# Substitutions in a minibinder against an IS200/IS605 family transposase

The surface covered by the binder consists of an exposed β-strand, neighboring helices and loops, and the C-terminal tail of the target, an IS200/IS605 family transposase from Chloroflexota. The binder is an 87-residue miniprotein. All structures and outcomes described here are computed predictions, and none has been measured experimentally.

Target sequence: MRRNCMTFWRCYYHLVWATKNRAPLISPQIETVVIHAIKEKSVKLESPIIAINTVSDHIHVAVSIPPKLAVSEWARNVKGYSTHEVNAMFPDLPSPFYWQNGFAVLSFGLKTLGYVSDYVNRQKEHHANQTTEDYLEIIDEPR

Starting binder: MTRRELAEELLKNAEVIEEYGDYTGYMAVRGGFVFMFLVNENGRLVLIWMVEVEDEEEDPEEIYEENRDEFLSIVEDYLEDEAAEAR

The two are predicted to dock like this:
Amino acid sequence: MRRNCMTFWRCYYHLVWATKNRAPLISPQIETVVIHAIKEKSVKLESPIIAINTVSDHIHVAVSIPPKLAVSEWARNVKGYSTHEVNAMFPDLPSPFYWQNGFAVLSFGLKTLGYVSDYVNRQKEHHANQTTEDYLEIIDEPR
Amino acid sequence: MTRRELAEELLKNAEVIEEYGDYTGYMAVRGGFVFMFLVNENGRLVLIWMVEVEDEEEDPEEIYEENRDEFLSIVEDYLEDEAAEAR
Repeated sequence: MRRNCMTFWRCYYHLVWATKNRAPLISPQIETVVIHAIKEKSVKLESPIIAINTVSDHIHVAVSIPPKLAVSEWARNVKGYSTHEVNAMFPDLPSPFYWQNGFAVLSFGLKTLGYVSDYVNRQKEHHANQTTEDYLEIIDEPR
Repeated sequence: MTRRELAEELLKNAEVIEEYGDYTGYMAVRGGFVFMFLVNENGRLVLIWMVEVEDEEEDPEEIYEENRDEFLSIVEDYLEDEAAEAR
């Protein structure tokens, strides 16, 4: 049985995933479509988005996912839908928009929610100031 | 510390959970977190699951045991998606 979303269980998730090959694909215009698409799909998955932000080559999402929905199923749905919406809106991109398969996830509880939400909302500032949390940023690092 | 250096540091103290052909699943305890991660044949971390150890009385091994099945389910999904892309 999946964990209950009450005070004593970790039902909040901070997910990070990258564009295919960490290509710097996320312009402000693409960001708008990505964020809208992920929020839209997440509502249908009964998964409230707490915070969401992008930089040019990856995305951070803080989200509450109900115990009945696997984290990977949530991720597959929002990654798939956002890819579809970006390519539909921007059919003339030099290369189609894709996400890299895989992700980093931190499961956390209510005590940490404010910290994670603030961290996600300030991603562009963190990357500009090099104050990012390294563990969540190592997914798909080129060698 | 670079992201590559951090990944290398995690691997130094990691224990193998399971092998999946060319991929290896690991667990490690470091810096107040339990890590579970999948590494491909090129040494790249392609999945990472982190669980915060919220107080000193929490046993990292119990946290790992409580979360292991969900991590392995995510690994199975990842590998299925990789196989589908290869077809």

Each round alters the reference, the best design up to that point, and is compared with it. Substituted residues belong to the binder, and the partners they contact belong to the target.

## Round 1: Arg3Leu + Leu47Ala + Ile48Met

This combination ranks lower than the starting design. In the first helix, Leu3 lies against the target's tail but gives up arginine's salt bridges to Glu137 and Glu141. In the binder's fourth strand, Ala47 loses Gly102 and only grazes Phe103, while Met48 keeps the backbone pairing but loses Ile139. Any of these could contribute.

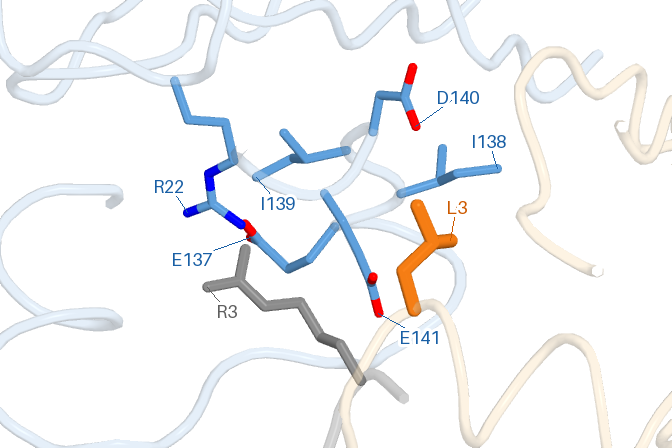
Arg3Leu near target Arg22 and Glu137 to Glu141, with the old side chain gray, the new one orange and target residues blue. Dashes in these pictures mark polar contacts in a single prediction; some don't hold up in repeat predictions, and the text doesn't count them.

## Round 2: Arg44Asn

Computed binding goes down with Arg44Asn. The loop arginine forms a salt bridge with Asp140, which the shorter, neutral asparagine hardly reaches. The backbone hydrogen bond from binder Leu45 to Asp140 also disappears, suggesting a looser hold on the tail.

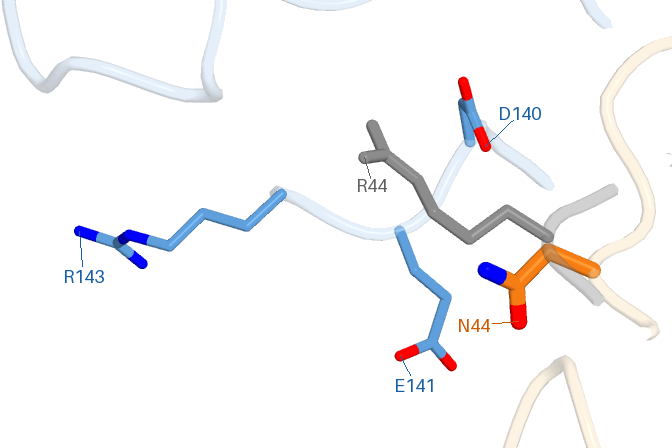
Arg44Asn beside target Asp140, Glu141 and Arg143.

## Round 3: Phe35Tyr

Phe35Tyr leaves the ranking essentially unchanged, and the reference stands. Phe35, in the third strand, rests against Tyr135, whereas the tyrosine has no lasting partner. That contact may be dispensable, or offset by new ones elsewhere.

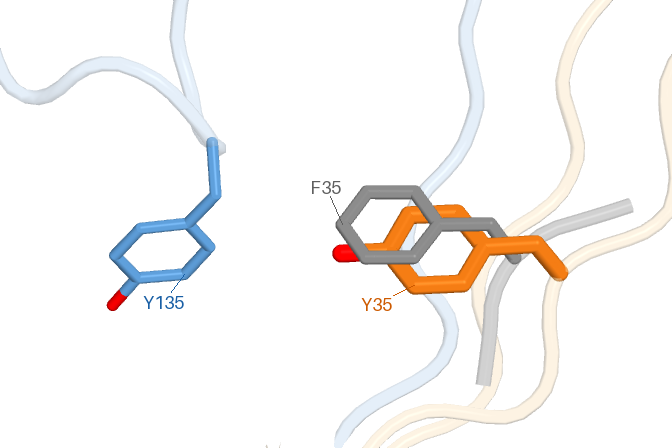
Phe35Tyr with target Tyr135.

## Round 4: Leu45Ala

The calculation disfavors Leu45Ala. The loop leucine covers Ile138 and makes a backbone hydrogen bond with Asp140; alanine keeps neither. Since alanine offers the same backbone groups, the larger side chain probably holds the loop in position for that bond.

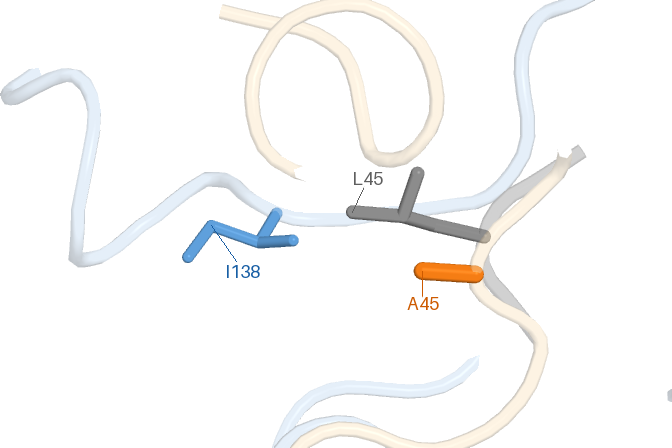
Leu45Ala with target Ile138.

## Round 5: Glu58Tyr + Asn67Glu

Together, these substitutions rank lower. Loop residue Glu58 loses its salt bridge with target Arg10, and Asn67, in the second helix, loses its hydrogen bond to target Arg3. Neither replacement finds a stable partner, although Glu67 would complement an arginine in charge.

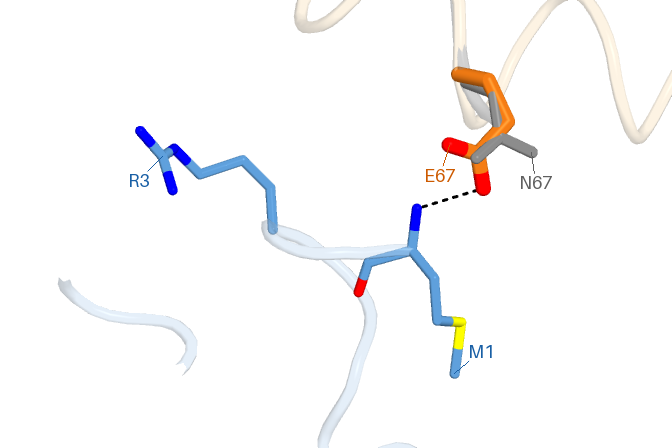
Asn67Glu near target Met1 and Arg3.

## Round 6: Met50Ile

Met50Ile ranks higher and becomes the reference. Like methionine, isoleucine pairs through its backbone with Val105 and Ser107 and contacts Leu106 and Leu136, though here it misses Tyr135. Its own contacts therefore do not explain the gain. A β-branched side chain may steady the fourth strand while still filling the hydrophobic site.

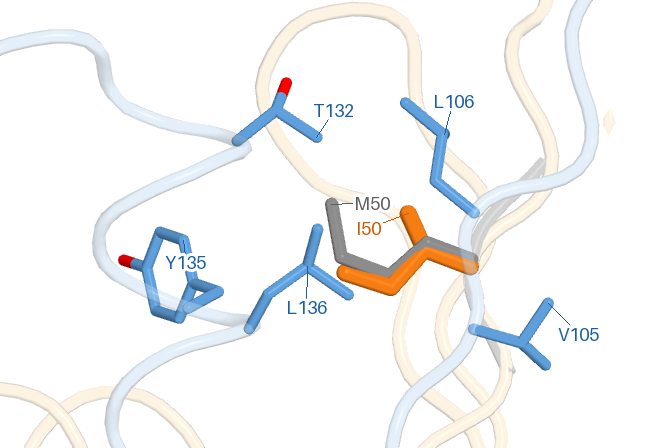
Met50Ile among target Val105, Leu106, Tyr135 and Leu136.

## Round 7: Tyr78Val

Computed binding falls sharply with Tyr78Val. From the second helix, tyrosine lies across Asn101 and Gly102, while valine only brushes Gly102. Glycine leaves the backbone exposed, a surface that a flat ring probably covers much better than a short, branched side chain.

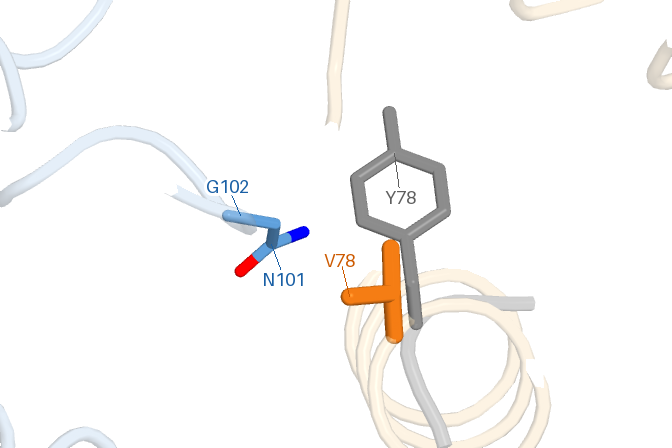
Tyr78Val beside target Asn101 and Gly102.

## Round 8: Leu47Arg + Glu66Gln

This pair ranks far lower. The complex cannot be modelled reliably, so no new contacts can be assigned. In the reference, Leu47 sits against Gly102 and Phe103, whereas Glu66 in the second helix scarcely meets target Met1. A charge at the hydrophobic position is the likelier cause, though it is not tested alone.

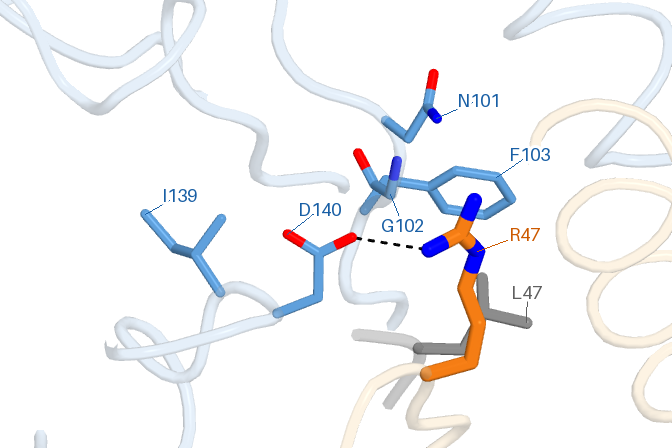
Leu47Arg near target Asn101, Gly102 and Phe103.

## Round 9: Glu52His + Glu85Arg

The calculation disfavors this pair. His52, in the loop after the fourth strand, preserves the hydrogen bonds to Ser107 and Thr112. Arg85, late in the second helix, trades a salt bridge with Lys20 for contacts with the Trp99 backbone and Asn101. That charge reversal may account for the decline.

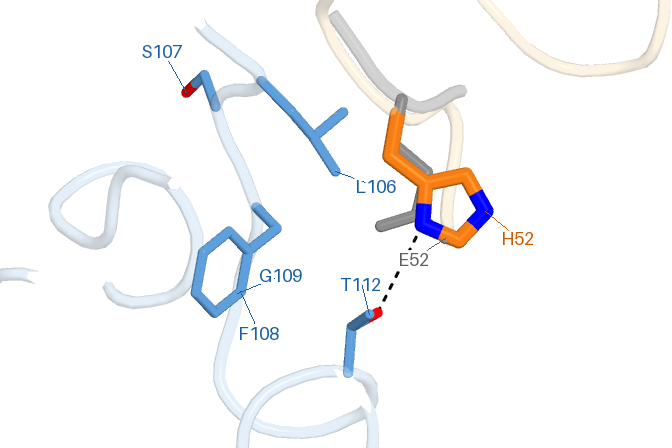
Glu52His near target Ser107, Phe108, Gly109 and Thr112.

## Round 10: Ile48Trp + Trp49Leu + Ile50Met

These fourth-strand substitutions rank much lower, and the binder shifts on the target. Backbone pairing survives, but Trp48 loses Ile138 and Ile139, and Leu49 retains Val105 while losing Tyr13, Val71 and Ser107. Met50 undoes the earlier gain. Tryptophan may be too bulky at position 48, although its effect is not isolated.

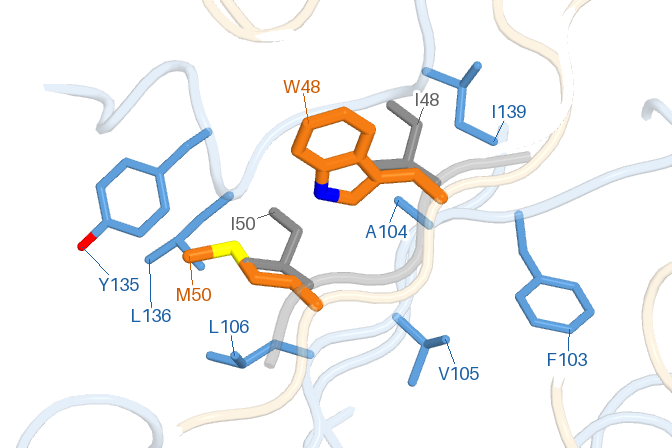
Ile48Trp + Ile50Met against target Phe103 to Leu106, Tyr135, Leu136 and Ile139.

## Round 11: Leu47Arg + Glu82Gly

Computed binding drops steeply for this pair, and the binder is displaced. Arg47 makes only marginal contact with Phe103. Gly82 removes a hydrogen bond to Asn101 and may weaken the second helix. Both designs carrying Arg47 fare poorly, which casts suspicion on that residue.

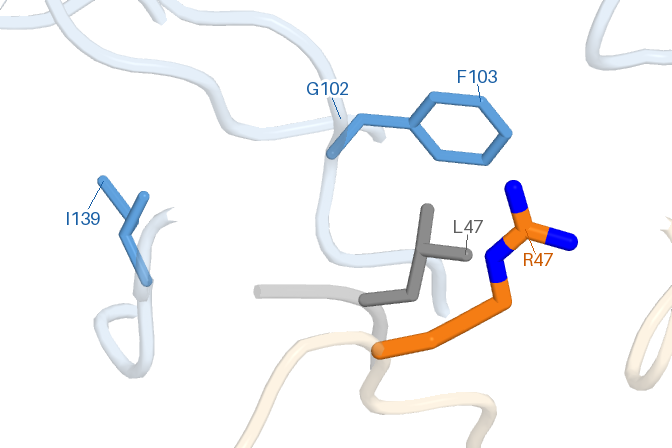
Leu47Arg beside target Gly102, Phe103 and Ile139.

## Round 12: Ile48Val + Trp49Tyr + Glu57Asp

The calculation favors this combination, and all of it enters the reference. Val48 keeps isoleucine's backbone pairing and its contacts with Ala104, Ile138 and Ile139. Tyr49 retains only Val105, and loop position 57 has no stable partner before or after. These contacts leave the improvement unexplained, but suggest that tryptophan's wider reach is dispensable.

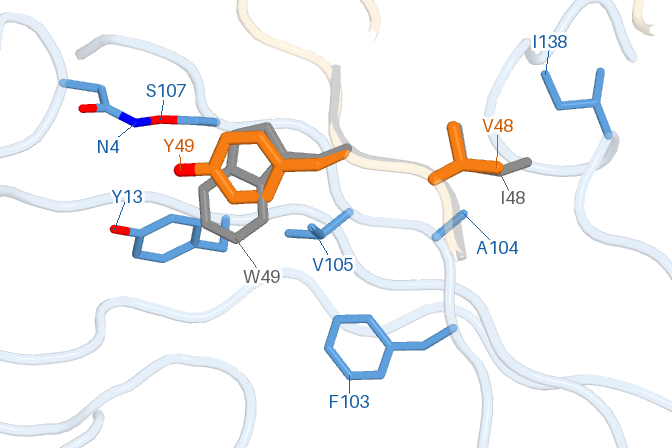
Ile48Val + Trp49Tyr with target Tyr13, Phe103 to Val105, Ser107 and Ile138.

## Round 13: Arg44Lys + Ile50Val + Glu85Gln

This set ranks lower. Lys44 stays near Asp140 but forms no salt bridge, despite its charge. Val50 keeps Leu106 but falls short of Tyr135 and Leu136, both reached by isoleucine in the current reference. Gln85 loses Lys20 and Asn101. Each change is conservative, yet each removes interactions.

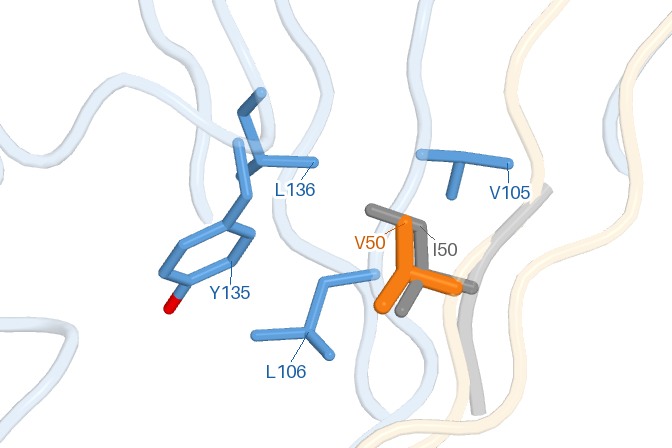
Ile50Val among target Val105, Leu106, Tyr135 and Leu136.

## Round 14: Leu47Phe + Glu52Thr

The calculation strongly disfavors this pair. Phe47 exchanges Gly102 for Val105, and the backbone bond between binder Val48 and Phe103 is lost. Thr52 gains contact with Leu106 and Phe108 but releases Thr112. The larger ring may disturb strand pairing, though either substitution could be responsible.

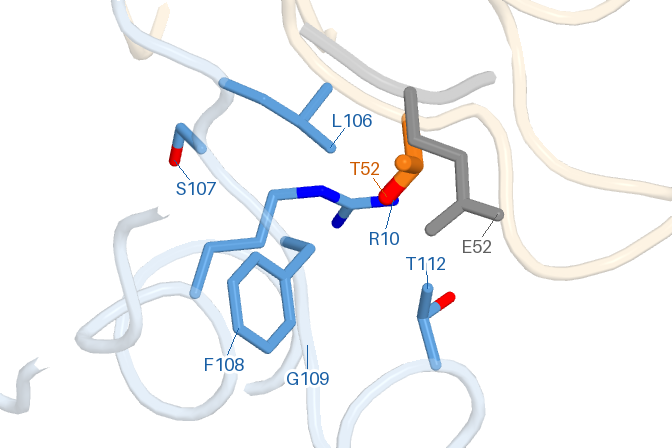
Glu52Thr near target Arg10, Leu106 to Gly109 and Thr112.

## Round 15: Arg44Glu

With Arg44Glu, computed binding goes down. Arginine lies along Asp140, Glu141 and Pro142 and forms a salt bridge with Asp140, whereas glutamate makes no persistent contact. Repulsion from the acidic tail is plausible, and the bridge is lost here just as with asparagine and lysine.

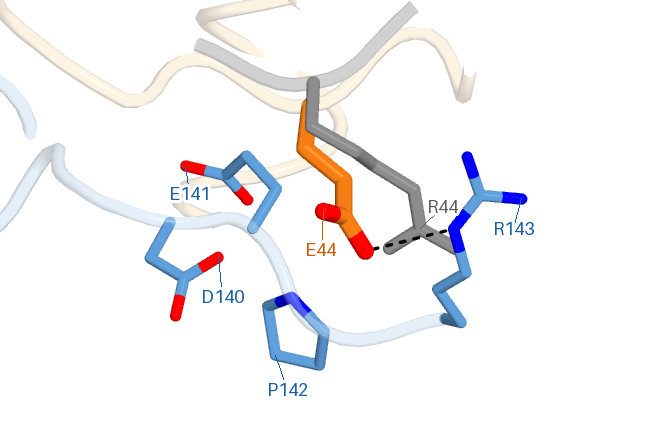
Arg44Glu beside target Asp140 to Arg143.

## Round 16: Tyr78Glu

Tyr78Glu ranks lower. Glutamate hydrogen-bonds to the Gly102 backbone and touches Phe103, but no longer covers Asn101. These new contacts may explain why the penalty is milder than with valine, though neither residue appears to replace the ring.

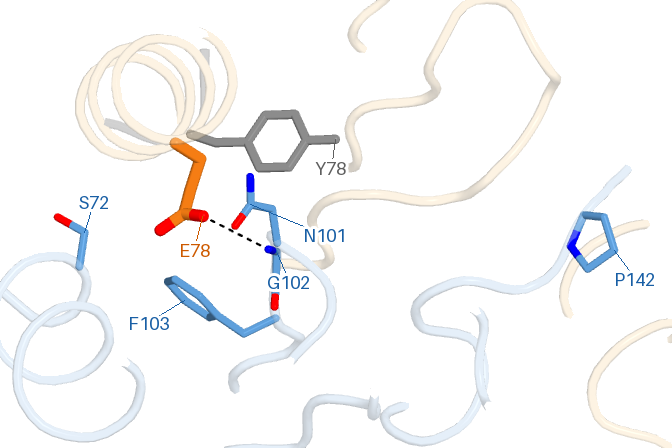
Tyr78Glu near target Ser72, Asn101, Gly102 and Phe103.

## Round 17: Val53Pro + Asp81Leu

Computed binding goes up, and both substitutions are retained. In the second helix, Leu81 gives up aspartate's salt bridge with Arg76 and settles against Asn101. Position 53 has no stable partner as valine or proline. Proline may stiffen its loop and leucine may stabilize the helix, but their contributions cannot be separated.

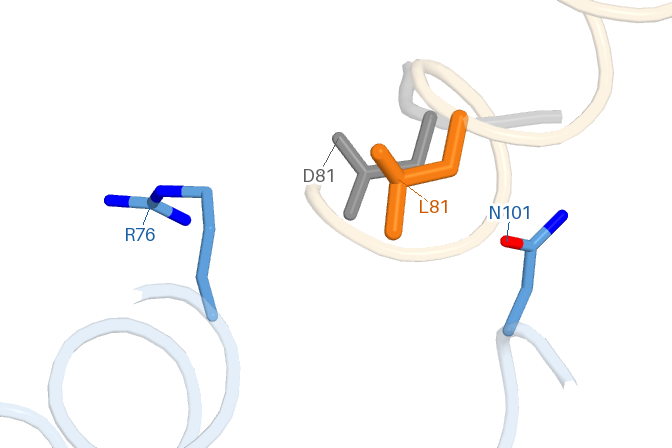
Asp81Leu with target Arg76 and Asn101.

## The resulting design

The best design carries Ile48Val + Trp49Tyr + Met50Ile + Val53Pro + Glu57Asp + Asp81Leu. It ranks far higher than the start, and its interface is predicted with confidence.

Final binder: MTRRELAEELLKNAEVIEEYGDYTGYMAVRGGFVFMFLVNENGRLVLVYIVEPEDEDEDPEEIYEENRDEFLSIVEDYLELEAAEAR

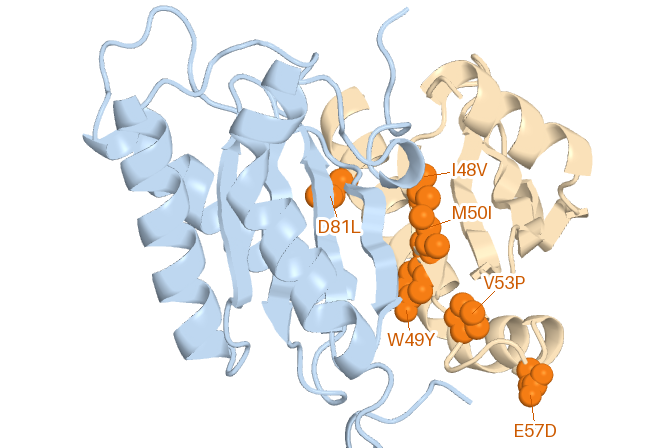
The final complex, with the target pale blue, the binder pale orange and side chains that differ from the start as orange spheres.

## What the predictions favor on this surface

The predictions favor a binder strand whose positions 48 to 52 pair with the backbone of target Phe103, Val105 and Ser107. Its side chains are best kept hydrophobic and carefully sized: leucine at 47, valine or isoleucine at 48, and isoleucine at 50, with tyrosine accommodated at 49. Beside the strand, the target's tail is best met by binder Arg44 against Asp140 and Leu45 over Ile138. On the second helix, the favored arrangement places Tyr78 across target Asn101 and Gly102, Leu81 alongside, and Glu85 opposite target Lys20.

Shortening the side chain at binder position 45 or 78 is disfavored, as is losing the salt bridge from position 44. Arginine or phenylalanine at 47 and tryptophan at 48 also appear best avoided, although they occur only alongside other substitutions.